The target is a DUF2384 domain-containing protein from Marinobacter.

Target sequence: MATPEESLSVLREKASHEALEMFNGNQDDADRWWNNPVLGLGHKTPVECMETREGIDRVRTLIARLEHGILI

Starting nanobody, numbered sequentially along the chain: EVQLVESGGGLVQPGGSLRLSCAASGFTEDIELLSWVRQAPGKGLEWIGRIINGDITNYNPSLKSLVTISRDNSKNTLYLQMNSLRAEDTATYYCATLEIDDNGEIIRYYWGQGTTVTVSS

Every structure and binding outcome described here is computed rather than measured.

## Candidate 1: E32S+L98D

Binder E32, in CDR1, contacts target V38 and L66 and hydrogen-bonds to the G40 backbone, while L98, in CDR3, rests against target G69 and I70. Incorporating E32S+L98D is predicted to reduce affinity relative to the starting design. No reliable binding geometry emerges. A lost hydrogen bond or a charge beside nonpolar I70 could be responsible.

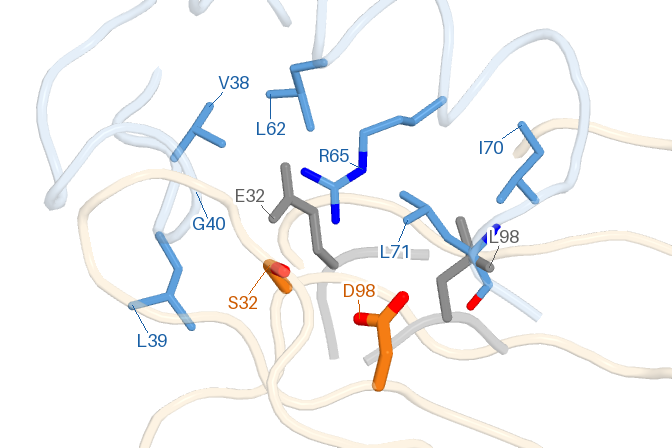
E32S+L98D near target V38, G40 and I70, with old side chains gray, new ones orange and target residues blue. Dashes in these pictures mark polar contacts in a single prediction; the discussion ignores those that don't recur across predictions.

## Candidate 2: I106W

I106W enlarges a CDR3 residue that lies against target R65. Relative to the current lead, still the starting design, predicted binding deteriorates. The complex cannot be modelled confidently, perhaps because the indole is too bulky here.

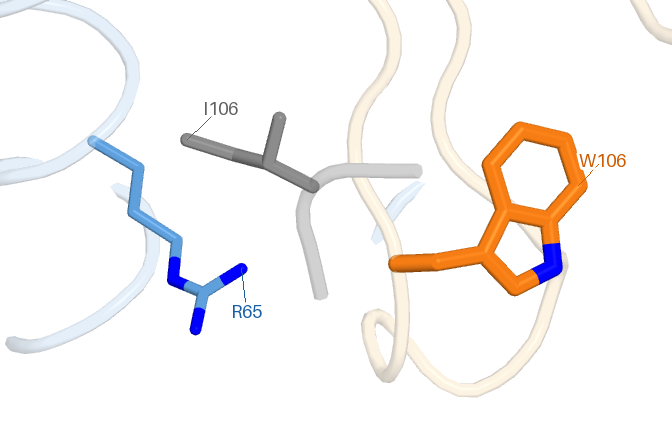
I106W beside target R65.

## Candidate 3: D102E+Y109T

In CDR3, the D102 backbone hydrogen-bonds to target G42 and R58, and Y109 contacts target G69. Once D102E+Y109T is introduced, the nanobody is predicted to bind more tightly, and this candidate becomes the current lead. E102 keeps both bonds, T109 only grazes target G69 and I70, and binder L33 gains contact with I70. Removing the ring may let the surfaces settle together, although neither edit is tested alone.

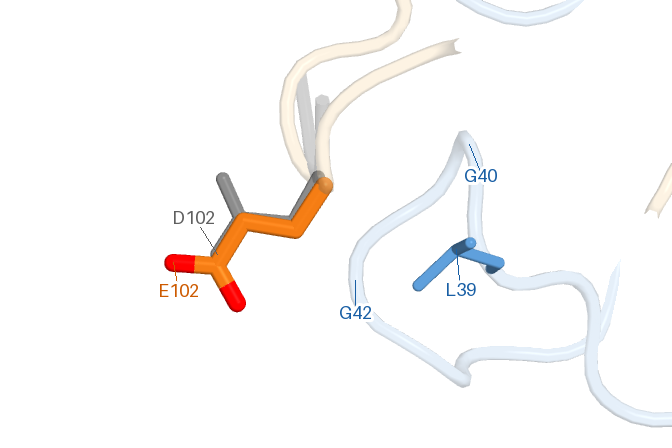
D102E with target L39, G40 and G42.

## Candidate 4: N58M

Binder N58, in CDR2, hydrogen-bonds to the backbone of target M22. Incorporating N58M is expected to lower affinity. Methionine trades the bond for nonpolar contact with target M22 and F23, which may not repay the cost of ordering a long, flexible side chain.

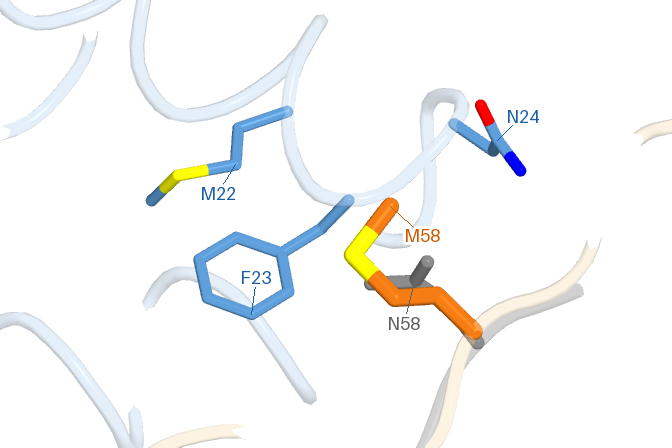
N58M with target M22, F23 and N24.

## Candidate 5: E32M+I100L

Binder E32 bonds to target G40 and contacts L66, while I100, in CDR3, meets target L62. With E32M+I100L, predicted binding deteriorates sharply. The binder has no dependable placement. Methionine cannot reproduce the glutamate's hydrogen bond and leucine branches differently from isoleucine, so either edit might contribute.

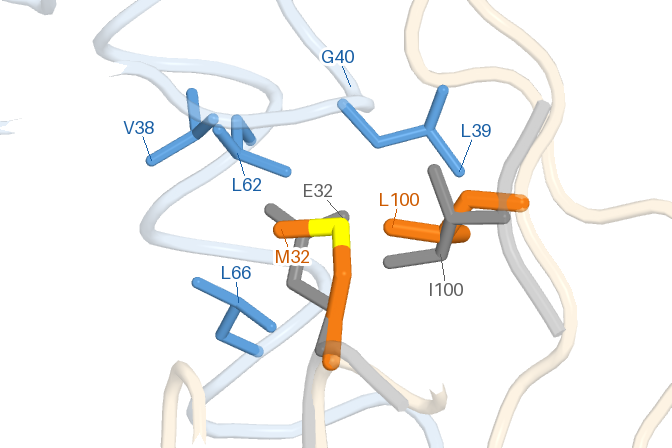
E32M+I100L near target G40, L62 and L66.

## Candidate 6: E32S+I100V

E32S+I100V shortens the same binder residues, which face target G40, L66 and L62. Once it is introduced, the modelled nanobody becomes a much weaker binder. Its position is again uncertain, possibly because the shorter side chains cannot reach their partners.

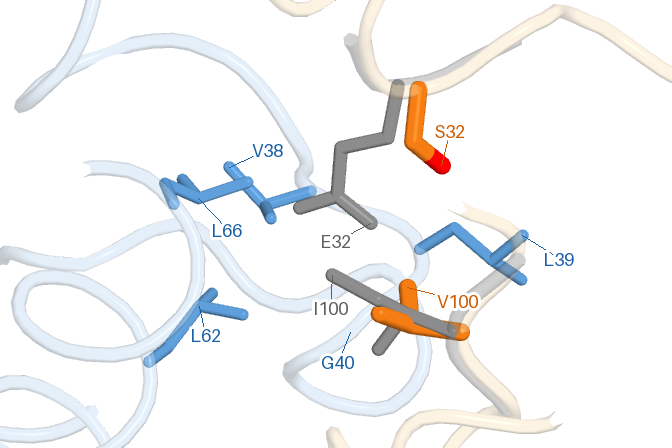
E32S+I100V near target G40, L62 and L66.

## Candidate 7: I52M

Binder I52, in CDR2, sits against target M22 and F23. Incorporating I52M is predicted to reduce affinity. Methionine contacts target F23 and W33 instead, while binder N53 loses its bond to target P37 and binder E32 leaves target L66. The longer side chain appears to disturb its neighbours.

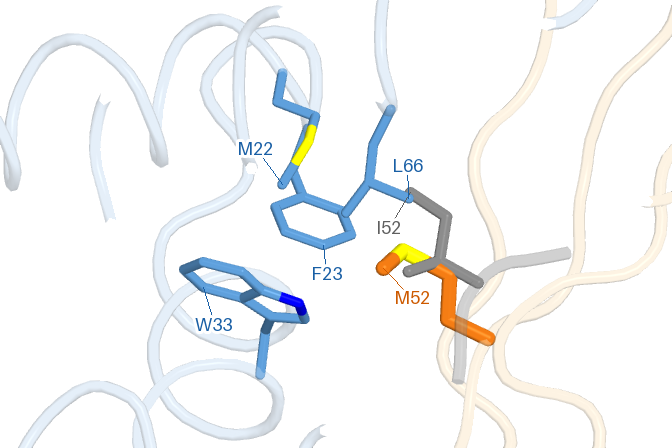
I52M among target M22, F23 and W33.

## Candidate 8: I100Q+E105Q

In CDR3, I100 contacts target L62 and E105 forms a salt bridge with target R65. For I100Q+E105Q, computed binding falls far below that of the current lead. No trustworthy complex results. A polar amide probably suits L62 poorly, though this candidate cannot separate that effect from the lost charge.

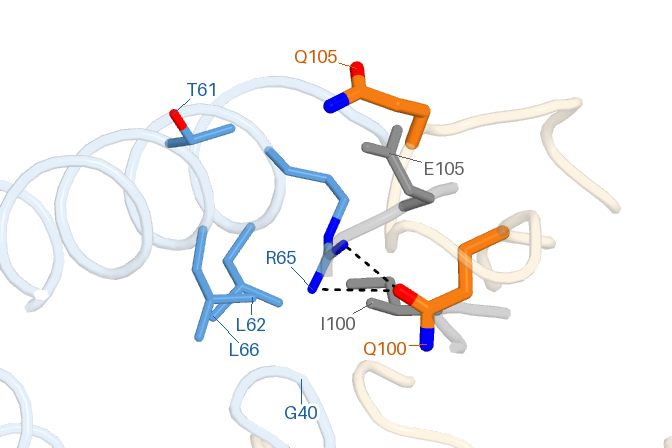
I100Q+E105Q with target L62, R65 and L66.

## Candidate 9: E105R

E105R reverses the binder's charge in the salt bridge with target R65. Once it is introduced, predicted binding is about as tight as before, and the edit is not kept. R105 merely brushes R65, while binder R50 gains a hydrogen bond to the target E67 backbone. The bridge seems dispensable, or the new bond offsets its loss.

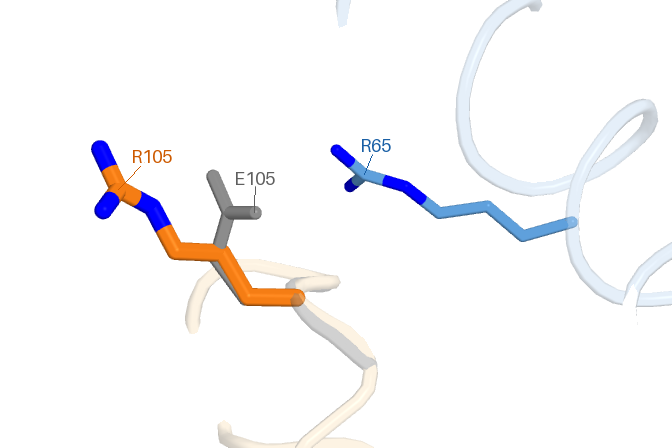
E105R beside target R65.

## Candidate 10: N58R+I100D

Binder N58 bonds to target M22, and binder I100 lies against target L62. Incorporating N58R+I100D is expected to reduce affinity greatly. The binding geometry is unresolved, but both edits put charges near hydrophobic residues, where shedding water is probably costly.

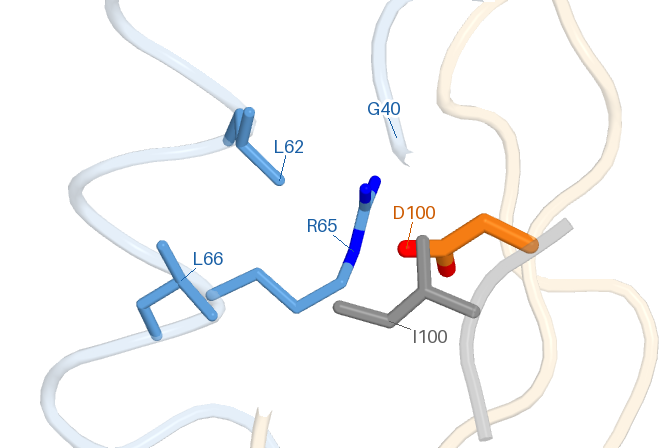
I100D near target L62, R65 and L66.

## Candidate 11: I31P+D101N

Binder I31, in CDR1, makes no consistent target contact, and D101, in CDR3, skims target L39 and G40. With I31P+D101N, predicted binding improves, and both edits are carried forward. Neither new residue adds contacts. Binder E32 shifts from target L66 to L39, binder R50 forms a salt bridge with target E67, and binder E105 loses its bridge to target R65. An indirect effect on loop shape is plausible, but cannot be assigned to either edit.

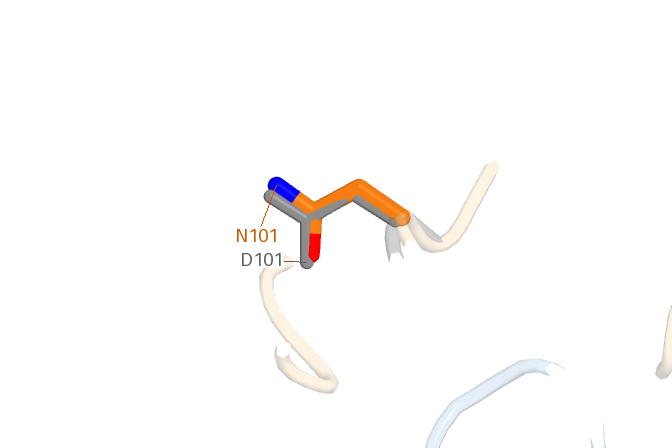
D101N, with no target residue near enough to draw.

## Candidate 12: A96Q

Binder A96, at the base of CDR3, contacts target I70. Once A96Q is introduced, the nanobody is predicted to bind more weakly. Glutamine hydrogen-bonds to the target G69 backbone and framework W47 gains contact with I70, but framework V37 and W111 lose target L71 and I70, respectively. The larger side chain probably crowds this hydrophobic patch.

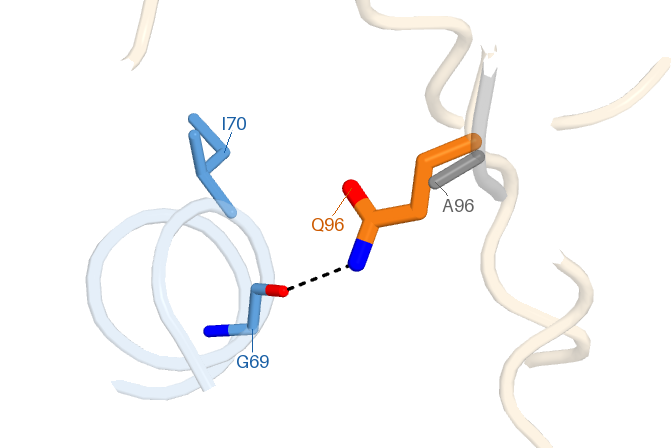
A96Q with target G69 and I70.

## Candidate 13: N53D+I106L

Binder N53, in CDR2, hydrogen-bonds to the target P37 backbone, and binder I106 leans on target R65. Incorporating N53D+I106L is predicted to cut affinity sharply. D53 has no lasting contact, L106 scarcely reaches R65, and binder E32 loses target L39. Aspartate's inability to donate a hydrogen bond to a carbonyl is a likely cause, though I106L may contribute.

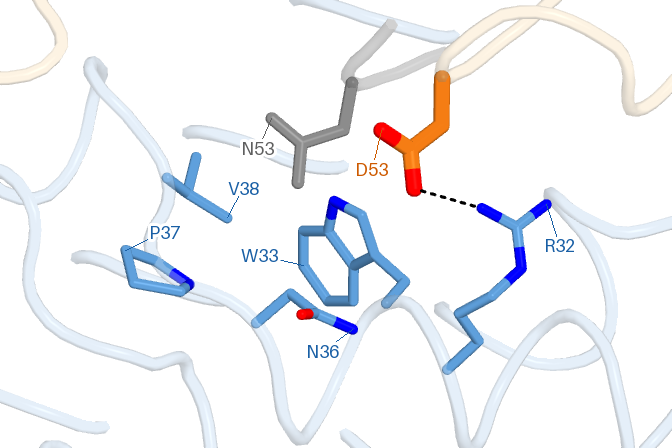
N53D near target W33, N36 and P37.

## Candidate 14: N58V

N58V removes the binder amide that bonds to the target M22 backbone. Modelled binding improves, and this candidate becomes the current lead. Valine rests on target F23, and binder E32 moves from target L39 to L62 and L66. Binder R50 loses its hydrogen bond to target M22 and its salt bridge with E67. Since methionine also reaches F23 yet fares worse, compact shape probably matters alongside hydrophobicity.

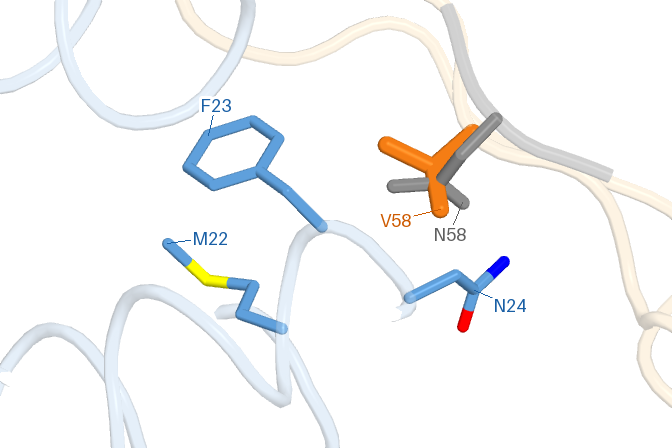
N58V with target M22, F23 and N24.

## Candidate 15: I56R

Binder I56, in CDR2, nestles among target F23, D29, R32 and W33. Once I56R is introduced, the nanobody is expected to be a far weaker binder. Arginine retains only D29. Binder N53 trades its bond to target P37 for contact with W33, and binder E32 loses target L62 and L66. A long cation probably fits poorly between aromatic rings and another arginine.

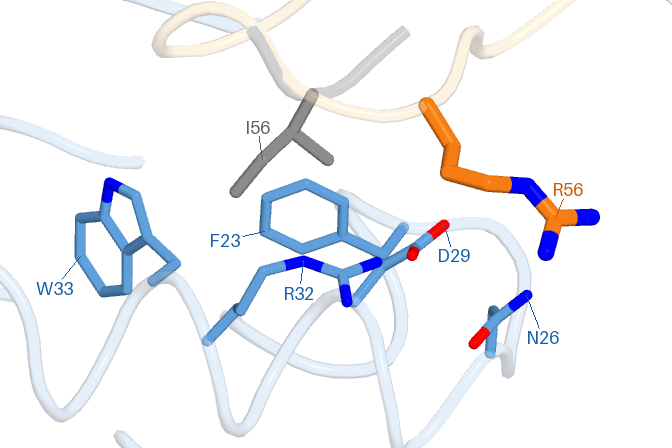
I56R among target F23, D29, R32 and W33.

## Candidate 16: T97I

Binder T97, in CDR3, makes only glancing contact with target I70. Incorporating T97I is predicted to reduce affinity greatly. I97 has no stable target contact. Binder V58 and I106 gain target M22 and I70, respectively, but binder E32 loses target V38, L62 and the G40 bond. Direct contacts do not explain the result; the threonine may support the loop arrangement.

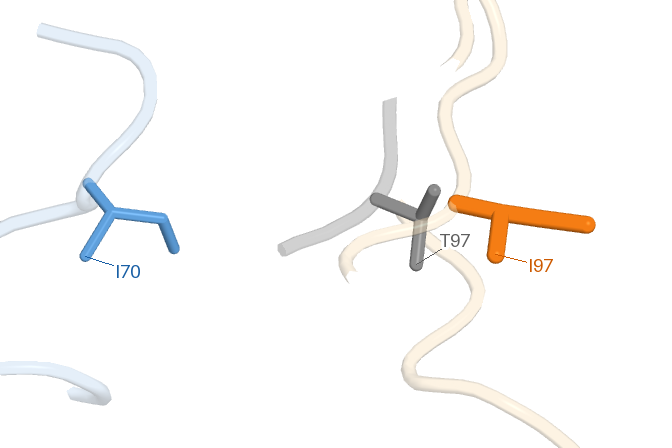
T97I beside target I70.

## Candidate 17: E32V+D55W

Binder E32 contacts target V38, L62 and L66 and bonds to G40, while D55, in CDR2, hardly meets target R32. With E32V+D55W, predicted binding deteriorates relative to the current lead. W55 lies against target R32 and N36, but V32 keeps only L66, and binder I100 loses target L62. These losses apparently outweigh the tryptophan's added contact.

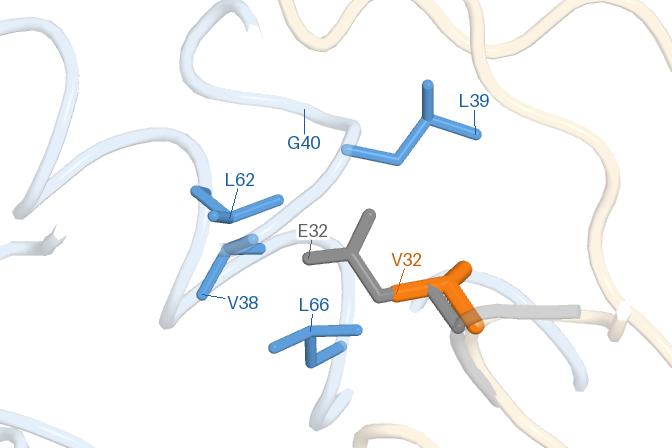
E32V near target V38, G40, L62 and L66.

## The final design and the target's preferences

The best design is candidate 14, which carries I31P+N58V+D101N+D102E+Y109T. Its interface is modelled confidently, and it is predicted to bind far better than the starting design.

Final sequence: EVQLVESGGGLVQPGGSLRLSCAASGFTEDPELLSWVRQAPGKGLEWIGRIINGDITVYNPSLKSLVTISRDNSKNTLYLQMNSLRAEDTATYYCATLEINENGEIIRTYWGQGTTVTVSS

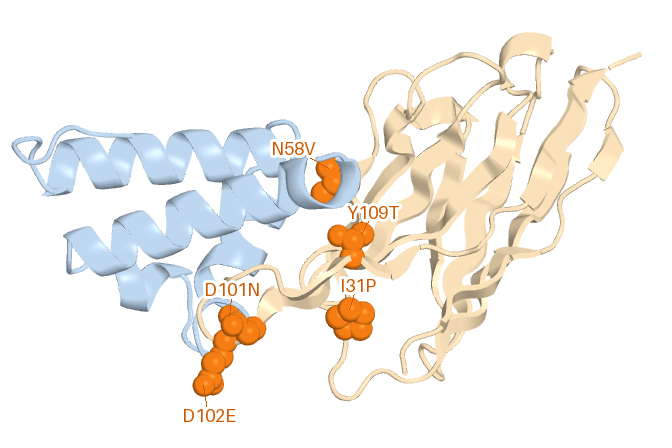
The final complex, with the target pale blue, the binder pale orange and side chains that differ from the start as orange spheres.

The predictions favor branched, nonpolar side chains at binder positions 52, 56 and 58, around target F23, together with hydrogen bonds from binder N53 and E32 to the target backbone at P37 and G40. They also favor keeping binder I100 and I106 against target L62 and R65, although E32, N53 and I100 are only ever edited in pairs. Target I70 and L71 suit a hydrophobic surface formed by a small A96, L98 and framework V37, L45, W47 and W111. Binder positions 102 and 104 contribute backbone hydrogen bonds, whereas the E105 salt bridge appears optional.

The predictions disfavor long or charged side chains around target F23, added bulk at binder positions 96 and 106, and isoleucine in place of binder T97. In these models, a new contact rarely compensates for disturbing several existing ones.